The starting design was a 119-residue nanobody (VHH) modelled against the nickel superoxide dismutase of Shewanella. All structures and binding effects described here came from prediction, with no laboratory measurement.

Target sequence: MLAKILSQIDRRAPFATVAAHCDIPCKIYDPITAQLAVLTMIRMVDLLEELPAFESMSSNQQAQFIRLIAEKEQHGHKVKDEIRVIWGDYIKQPQLDSYPELHELVHSIMLLASKAKQHIDRTITIELLEKVNRFAEIFWLSKGIAVYVATSPYPPTEKLVYPKLES

Starting nanobody: QVQLQESGGGLVQAGGSLRLSCAASGTDISDIEMGWYRQAPGKQREWVAGISLIDYKFYADFVKGRFTISRDNAKNTVFLQMNSLKPEDTAVYYCNRRGDDEEGDGSPWGKGTQVTVSS

Numbering runs sequentially along each chain, without an antibody scheme. The nanobody sat on a largely helical surface, with its CDR2 loop, including Ser52, Leu53, Ile54 and Tyr56, against the target helix bearing Arg134 and Glu137. Its Glu33 and Arg98 lay by the target's Glu101 and Arg134. In the framework, Lys64 formed a salt bridge with target Glu104, while Asp61 sat near that same negative charge.

Each trial made substitutions in the template, meaning the best nanobody so far.

## Trial 1: E33Q, R98Y, D101L, E102N

The binder's Glu33 (CDR1) formed a salt bridge with target Arg134 but lay near target Glu101, and its Arg98 (CDR3) did the reverse, also touching target Ser98 and Tyr99. Binder Asp101 and Glu102, in CDR3, had no steady contacts. In terms of predicted binding, the set was an improvement and became the template.

Gln33 hydrogen-bonded to target Tyr99 and Arg134, and Tyr98 to target Glu101. Leu101 lay against target Pro94, Gln95, Ser98 and Ser142, while Asn102 only grazed the surface. Neutral polar groups may suit a patch where any charge meets both attraction and repulsion, though no substitution was isolated.

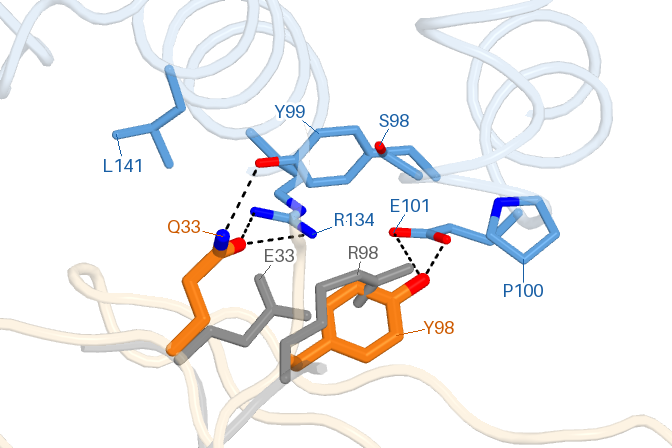
R98Y and E33Q near target Tyr99, Glu101 and Arg134, with old side chains gray, new ones orange and target residues blue. Here and below, any dashes link polar atoms that lie close in one sampled model; only those that persist from model to model count as bonds in the text.

## Trial 2: Y56S, Y98W, L101Y

The binder's Tyr56 rested on target Glu130, Lys131 and Arg134, its Tyr98 on target Tyr99 and Glu101, and its Leu101 on the patch around target Ser98. With these substitutions in place, predicted binding was far weaker than for the template.

The variant found no reliable pose. Stripping a broad ring from one position while enlarging two others may have spoiled the fit.

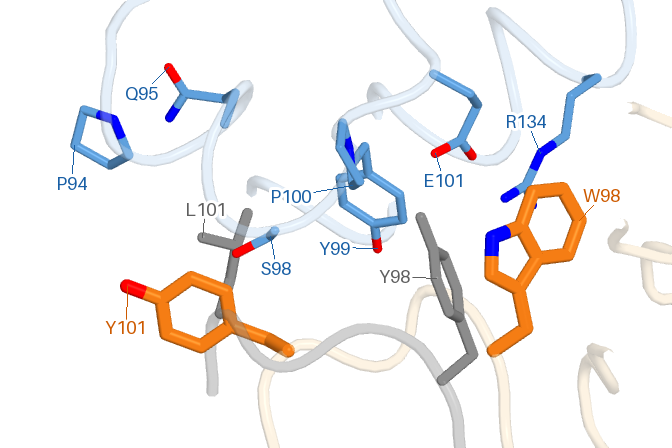
Y98W and L101Y with target Pro94, Gln95, Tyr99 and Glu101.

## Trial 3: L53R

The binder's Leu53 lay against target Glu137 and Leu141, its backbone hydrogen-bonding to the glutamate. As I read the prediction, L53R was a large loss for binding.

No dependable placement emerged. Although an acid was nearby, a long, charged side chain probably made a poor neighbour for the nonpolar Leu141.

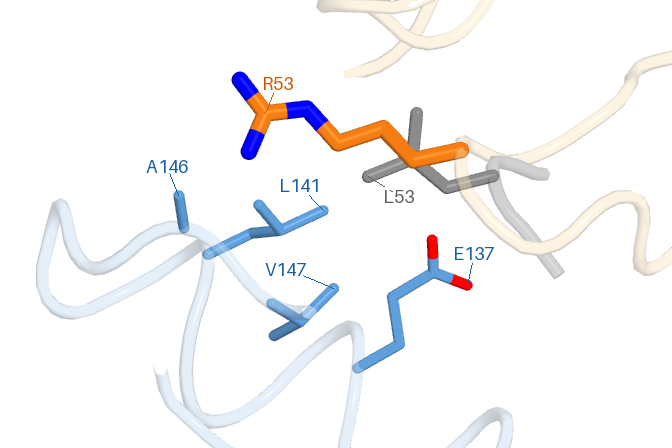
L53R beside target Glu137, Leu141 and Val147.

## Trial 4: L53Y

The same leucine, still against target Glu137 and Leu141, became tyrosine. According to the prediction, this variant bound far worse than the template.

Its position on the target was uncertain. Tyrosine is uncharged, so size or shape may also matter here.

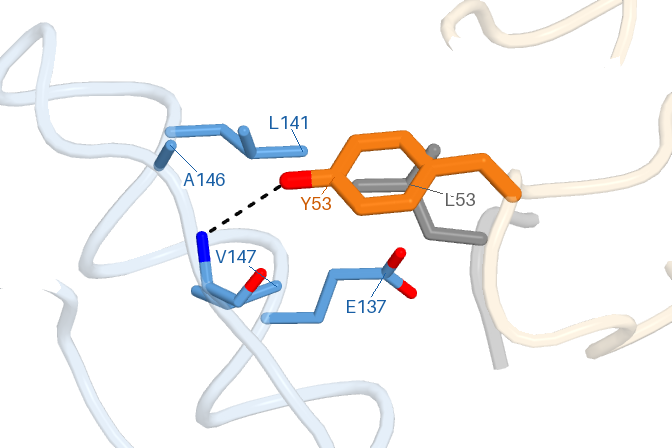
L53Y beside target Glu137, Leu141 and Val147.

## Trial 5: I29V, L53I

The binder's Ile29, in CDR1, had no steady target contact, while Leu53 touched target Glu137 and Leu141. Predicted affinity improved, and the pair was carried forward.

Ile53 kept the backbone bond and touched target Leu141 and Val147, though binder Tyr56 lost its hydrogen bond to target Lys131. Val29 stayed off the interface. An aliphatic group of leucine's size seemed to fit, but the gain could have come from either substitution.

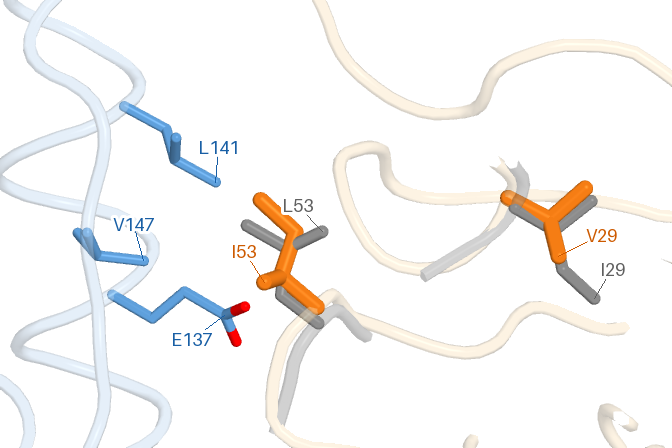
L53I, from the variant with I29V, near target Glu137, Leu141 and Val147.

## Trial 6: F58S

The binder's Phe58, in CDR2, rested against target Glu101 and Arg134. F58S appeared beneficial to modelled binding and joined the template.

Ser58 touched only Glu101. The binder's framework Trp47 now reached target Pro100 and Glu101, and Tyr56 regained its bond to Lys131, although Ile53 left Val147. Removing the ring may have let its neighbours settle closer, a reminder that a residue can touch the target and still be in the way.

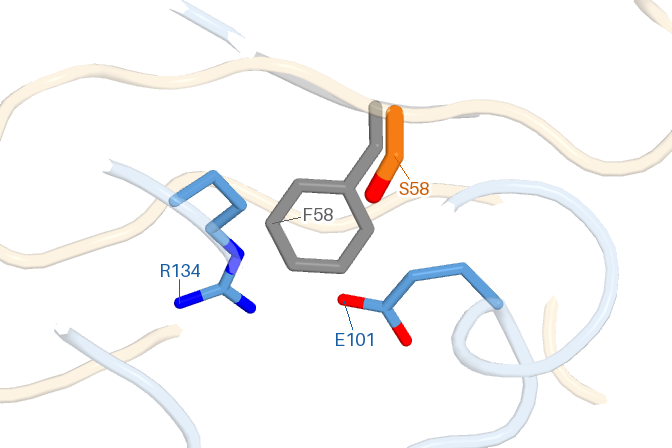
F58S beside target Glu101 and Arg134.

## Trial 7: Q33L, Y56E, Y59F, L101R

The binder's Gln33 hydrogen-bonded to target Tyr99 and Arg134, and its Tyr56 to target Lys131. Tyr59 brushed target Glu104, and Leu101 touched target Ser142. In terms of predicted binding, this set was a long step backward.

The complex could not be placed with confidence. Leucine cannot make glutamine's side-chain hydrogen bonds, and glutamate lacks tyrosine's flat packing face, but the cost could not be divided among the four substitutions.

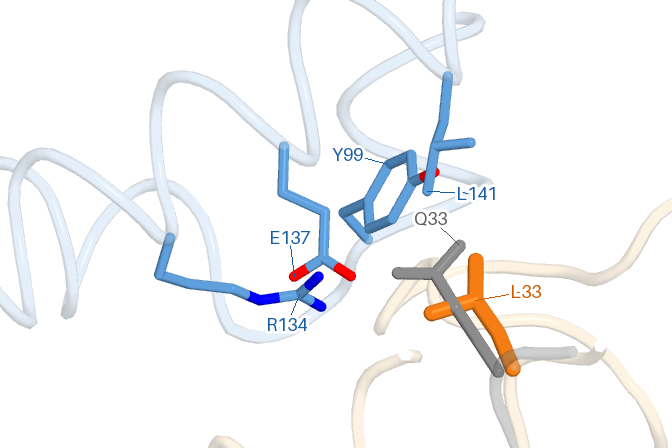
Q33L, laid onto the template's pose, near target Tyr99, Arg134 and Leu141.

## Trial 8: I53L, Y98V, G99D, L101I

The binder's Ile53 touched target Leu141, and its Tyr98 hydrogen-bonded to target Glu101 and Arg134. Gly99 made a backbone bond to target Tyr99, and Leu101 touched target Ser142. With these substitutions in place, computed binding was much weaker.

Leu53 kept the isoleucine's contacts, Asp99 bonded through its backbone to target Ser98, and Ile101 met target Pro94 and Gln95. Asn102 gained a bond to the backbone of target Ser142. Val98, however, only lay against target Tyr99. Losing the tyrosine's hydrogen bonds was a plausible cause, as was stiffening the loop by replacing glycine.

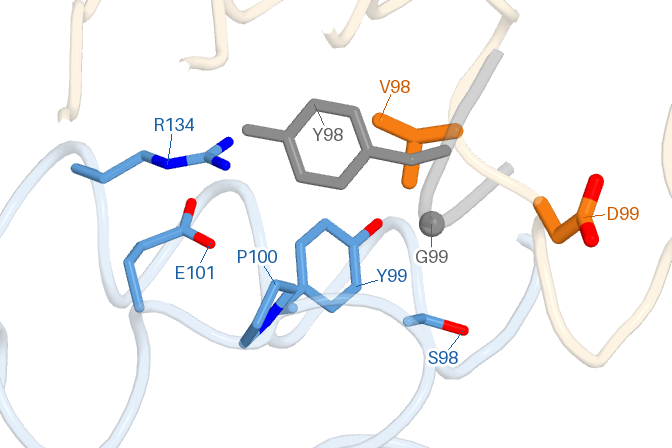
Y98V and G99D with target Ser98, Tyr99, Glu101 and Arg134.

## Trial 9: I32Y, I53L, S107A

The binder's Ile32 (CDR1) and Ser107 (CDR3) had no steady target contacts, while Ile53 met target Glu137 and Leu141. I read the prediction as a gain for binding, and all three substitutions entered the template.

Leu53 made the same contacts as isoleucine, and neither Tyr32 nor Ala107 engaged the target. Binder Tyr56 added a contact with target Leu105. These small shifts did not clearly explain the gain, which may have involved loop shape.

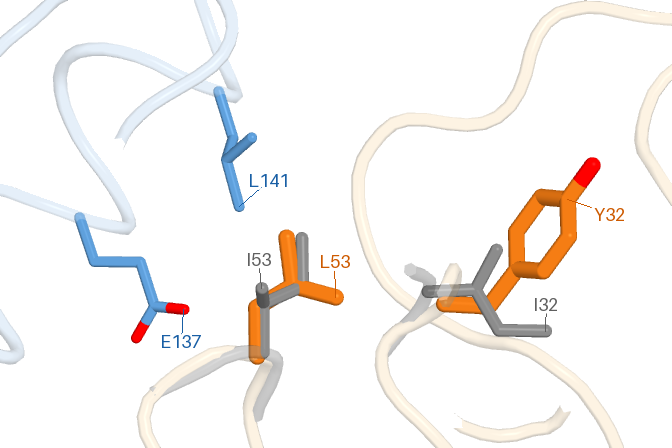
I53L, from the variant with I32Y, near target Glu137 and Leu141.

## Trial 10: Y98W

The binder's Tyr98 lay on target Glu101 and hydrogen-bonded to both it and Arg134. According to the prediction, the Y98W variant bound far worse than the template.

Trp98 touched both residues but bonded to neither. Binder Trp47 also lost target Glu101, and Tyr56 lost target Leu105 and Glu130. Tyrosine's hydroxyl can both donate and accept hydrogen bonds, and the larger indole apparently could not take over that role.

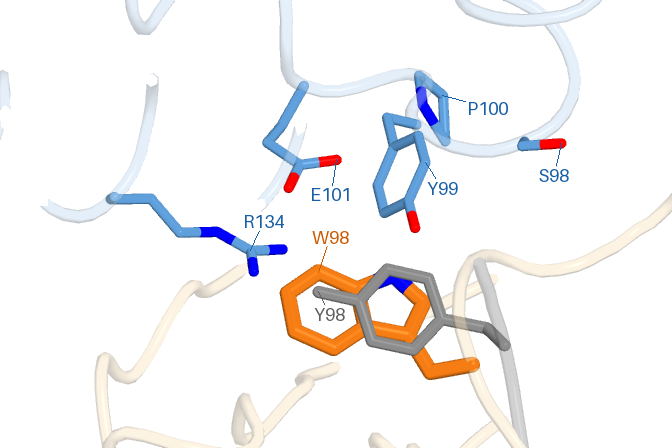
Y98W among target Tyr99, Pro100, Glu101 and Arg134.

## Trial 11: S52K, Y59I

The binder's Ser52 sat against target Arg134 and hydrogen-bonded to Glu137, while its Tyr59 only skimmed target Glu104. Predicted affinity was sharply diminished.

No trustworthy pose was found. Lysine would bring length and positive charge next to Arg134, making it the likelier culprit, though it was not tried alone.

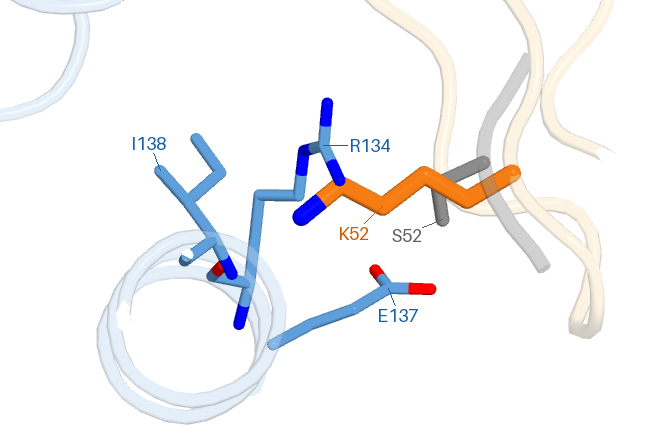
S52K, laid onto the template's pose, near target Arg134, Glu137 and Ile138.

## Trial 12: I54H

The binder's Ile54 nestled among target Asn133, Glu137 and the strand residues Val149 and Val161, with a backbone bond to Glu137. I54H appeared highly detrimental to modelled binding.

The variant had no convincing placement. A flat, polar imidazole probably matched the two valines poorly.

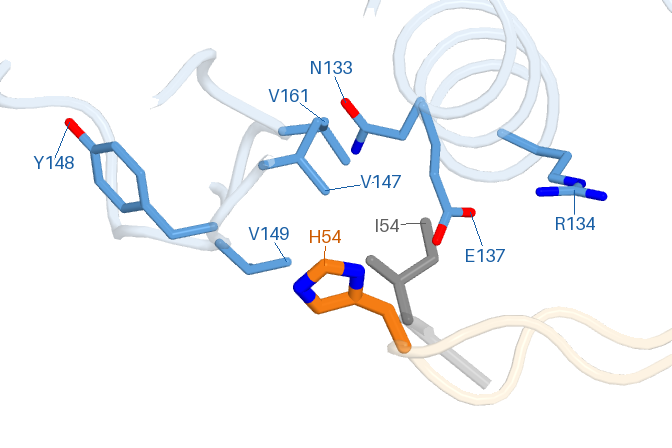
I54H, laid onto the template's pose, among target Asn133, Glu137, Val149 and Val161.

## Trial 13: S52Y, I54V, Y56H, G99S

The binder's Ser52 bonded to target Glu137, Ile54 met the target's two valines, and Tyr56 spanned target Leu105, Glu130, Lys131 and Arg134. Gly99 grazed target Ser98 and Tyr99. In terms of predicted binding, the set fell far behind the template.

The pose was unresolved. Adding bulk at position 52 while trimming positions 54 and 56 may have undone the fit of CDR2.

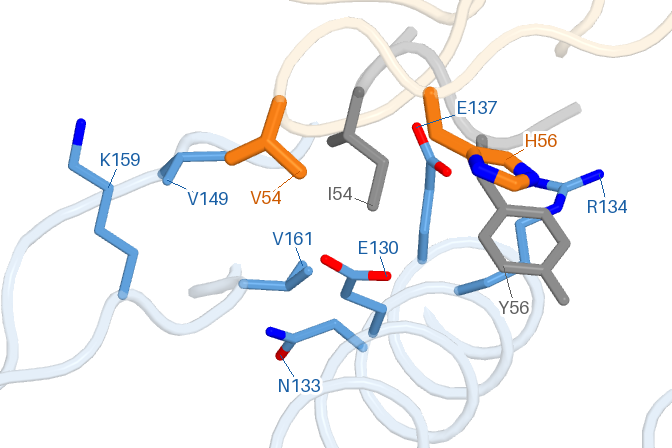
I54V and Y56H with target Glu130, Arg134, Val149 and Val161.

## Trial 14: S52H, G99K, D100L

The binder's Ser52 bonded to target Glu137, and its Gly99 lightly touched target Ser98 and Tyr99. Asp100, in CDR3, hydrogen-bonded to target Tyr99 and the backbone of Ser142, and lay against Leu141. With these substitutions in place, predicted binding was far weaker.

No arrangement was modelled with confidence. Two small residues had grown and a hydrogen-bonding carboxylate was gone, and any of these could have been responsible.

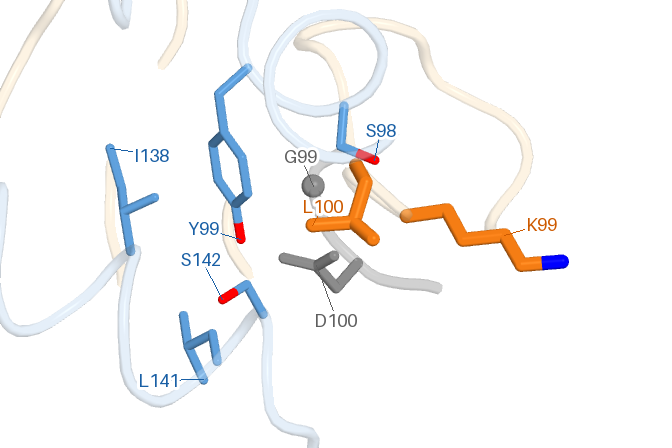
D100L and G99K, laid onto the template's pose, near target Tyr99, Leu141 and Ser142.

## Trial 15: L53V

The binder's Leu53 touched target Leu141 and held its backbone bond to Glu137. I read L53V as a loss for predicted binding, though a milder one than arginine or tyrosine had caused here.

Val53 kept the bond but lost Leu141. One carbon smaller, it was probably too short to reach.

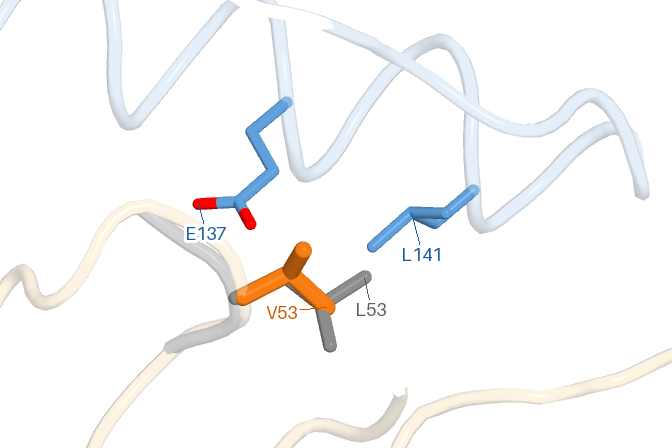
L53V beside target Glu137 and Leu141.

## Trial 16: Q33E, D100G

The binder's Gln33 hydrogen-bonded to target Tyr99 and Arg134, and its Asp100 to target Tyr99 and Ser142. Both touched Leu141. According to the prediction, the variant bound far worse than the template.

Glu33 formed a salt bridge with Arg134 alone, and Gly100 made no steady contact. Binder Trp47 lost target Pro100 and Glu101, and Tyr56 lost target Leu105. One ion pair apparently could not replace the wider network, although the two substitutions were not separated.

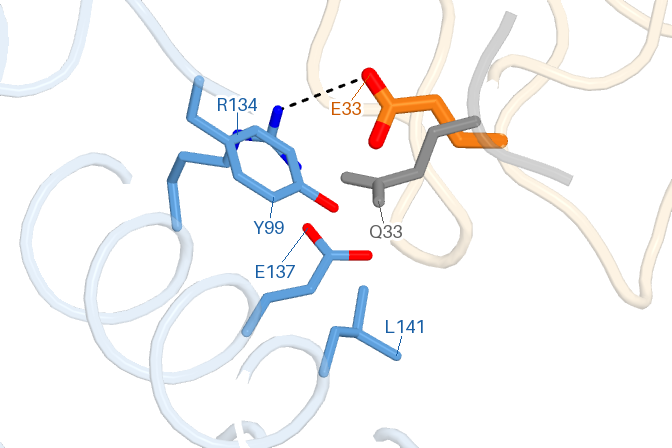
Q33E near target Tyr99, Arg134 and Leu141.

## The best design and what the target favors

The best design was the template from trial 9, carrying I29V, I32Y, E33Q, F58S, R98Y, D101L, E102N and S107A, with position 53 back to leucine. It was predicted to bind far better than the start, through a confidently modelled interface.

Final nanobody: QVQLQESGGGLVQAGGSLRLSCAASGTDVSDYQMGWYRQAPGKQREWVAGISLIDYKSYADFVKGRFTISRDNAKNTVFLQMNSLKPEDTAVYYCNRYGDLNEGDGAPWGKGTQVTVSS

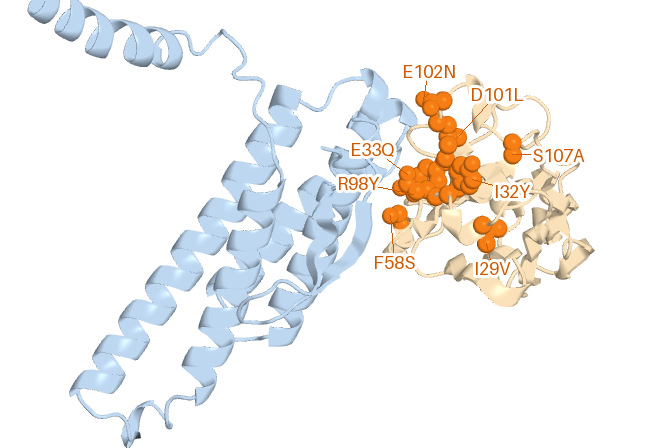
The whole final complex, with the target pale blue, the binder pale orange and side chains that differ from the start as orange spheres.

The predictions favored neutral hydrogen-bonding side chains, binder Gln33 and Tyr98, facing the mixed charges of target Glu101 and Arg134. In CDR2 they favored leucine or isoleucine at position 53 against target Leu141, isoleucine at 54 against target Val149 and Val161, and a small serine at 58, which seemed to let Trp47 reach the target. Binder Ser52, Tyr56 and Asp100 also looked worth keeping for their bonds to target Glu137, Lys131 and Tyr99, respectively, though each was only changed alongside other residues.

The predictions argued against arginine, tyrosine or valine at binder position 53, histidine at 54 and tryptophan at 98. With less certainty, they also disfavored bulk at 52, replacing Gly99, and trading the hydrogen bonds of Gln33 for a salt bridge.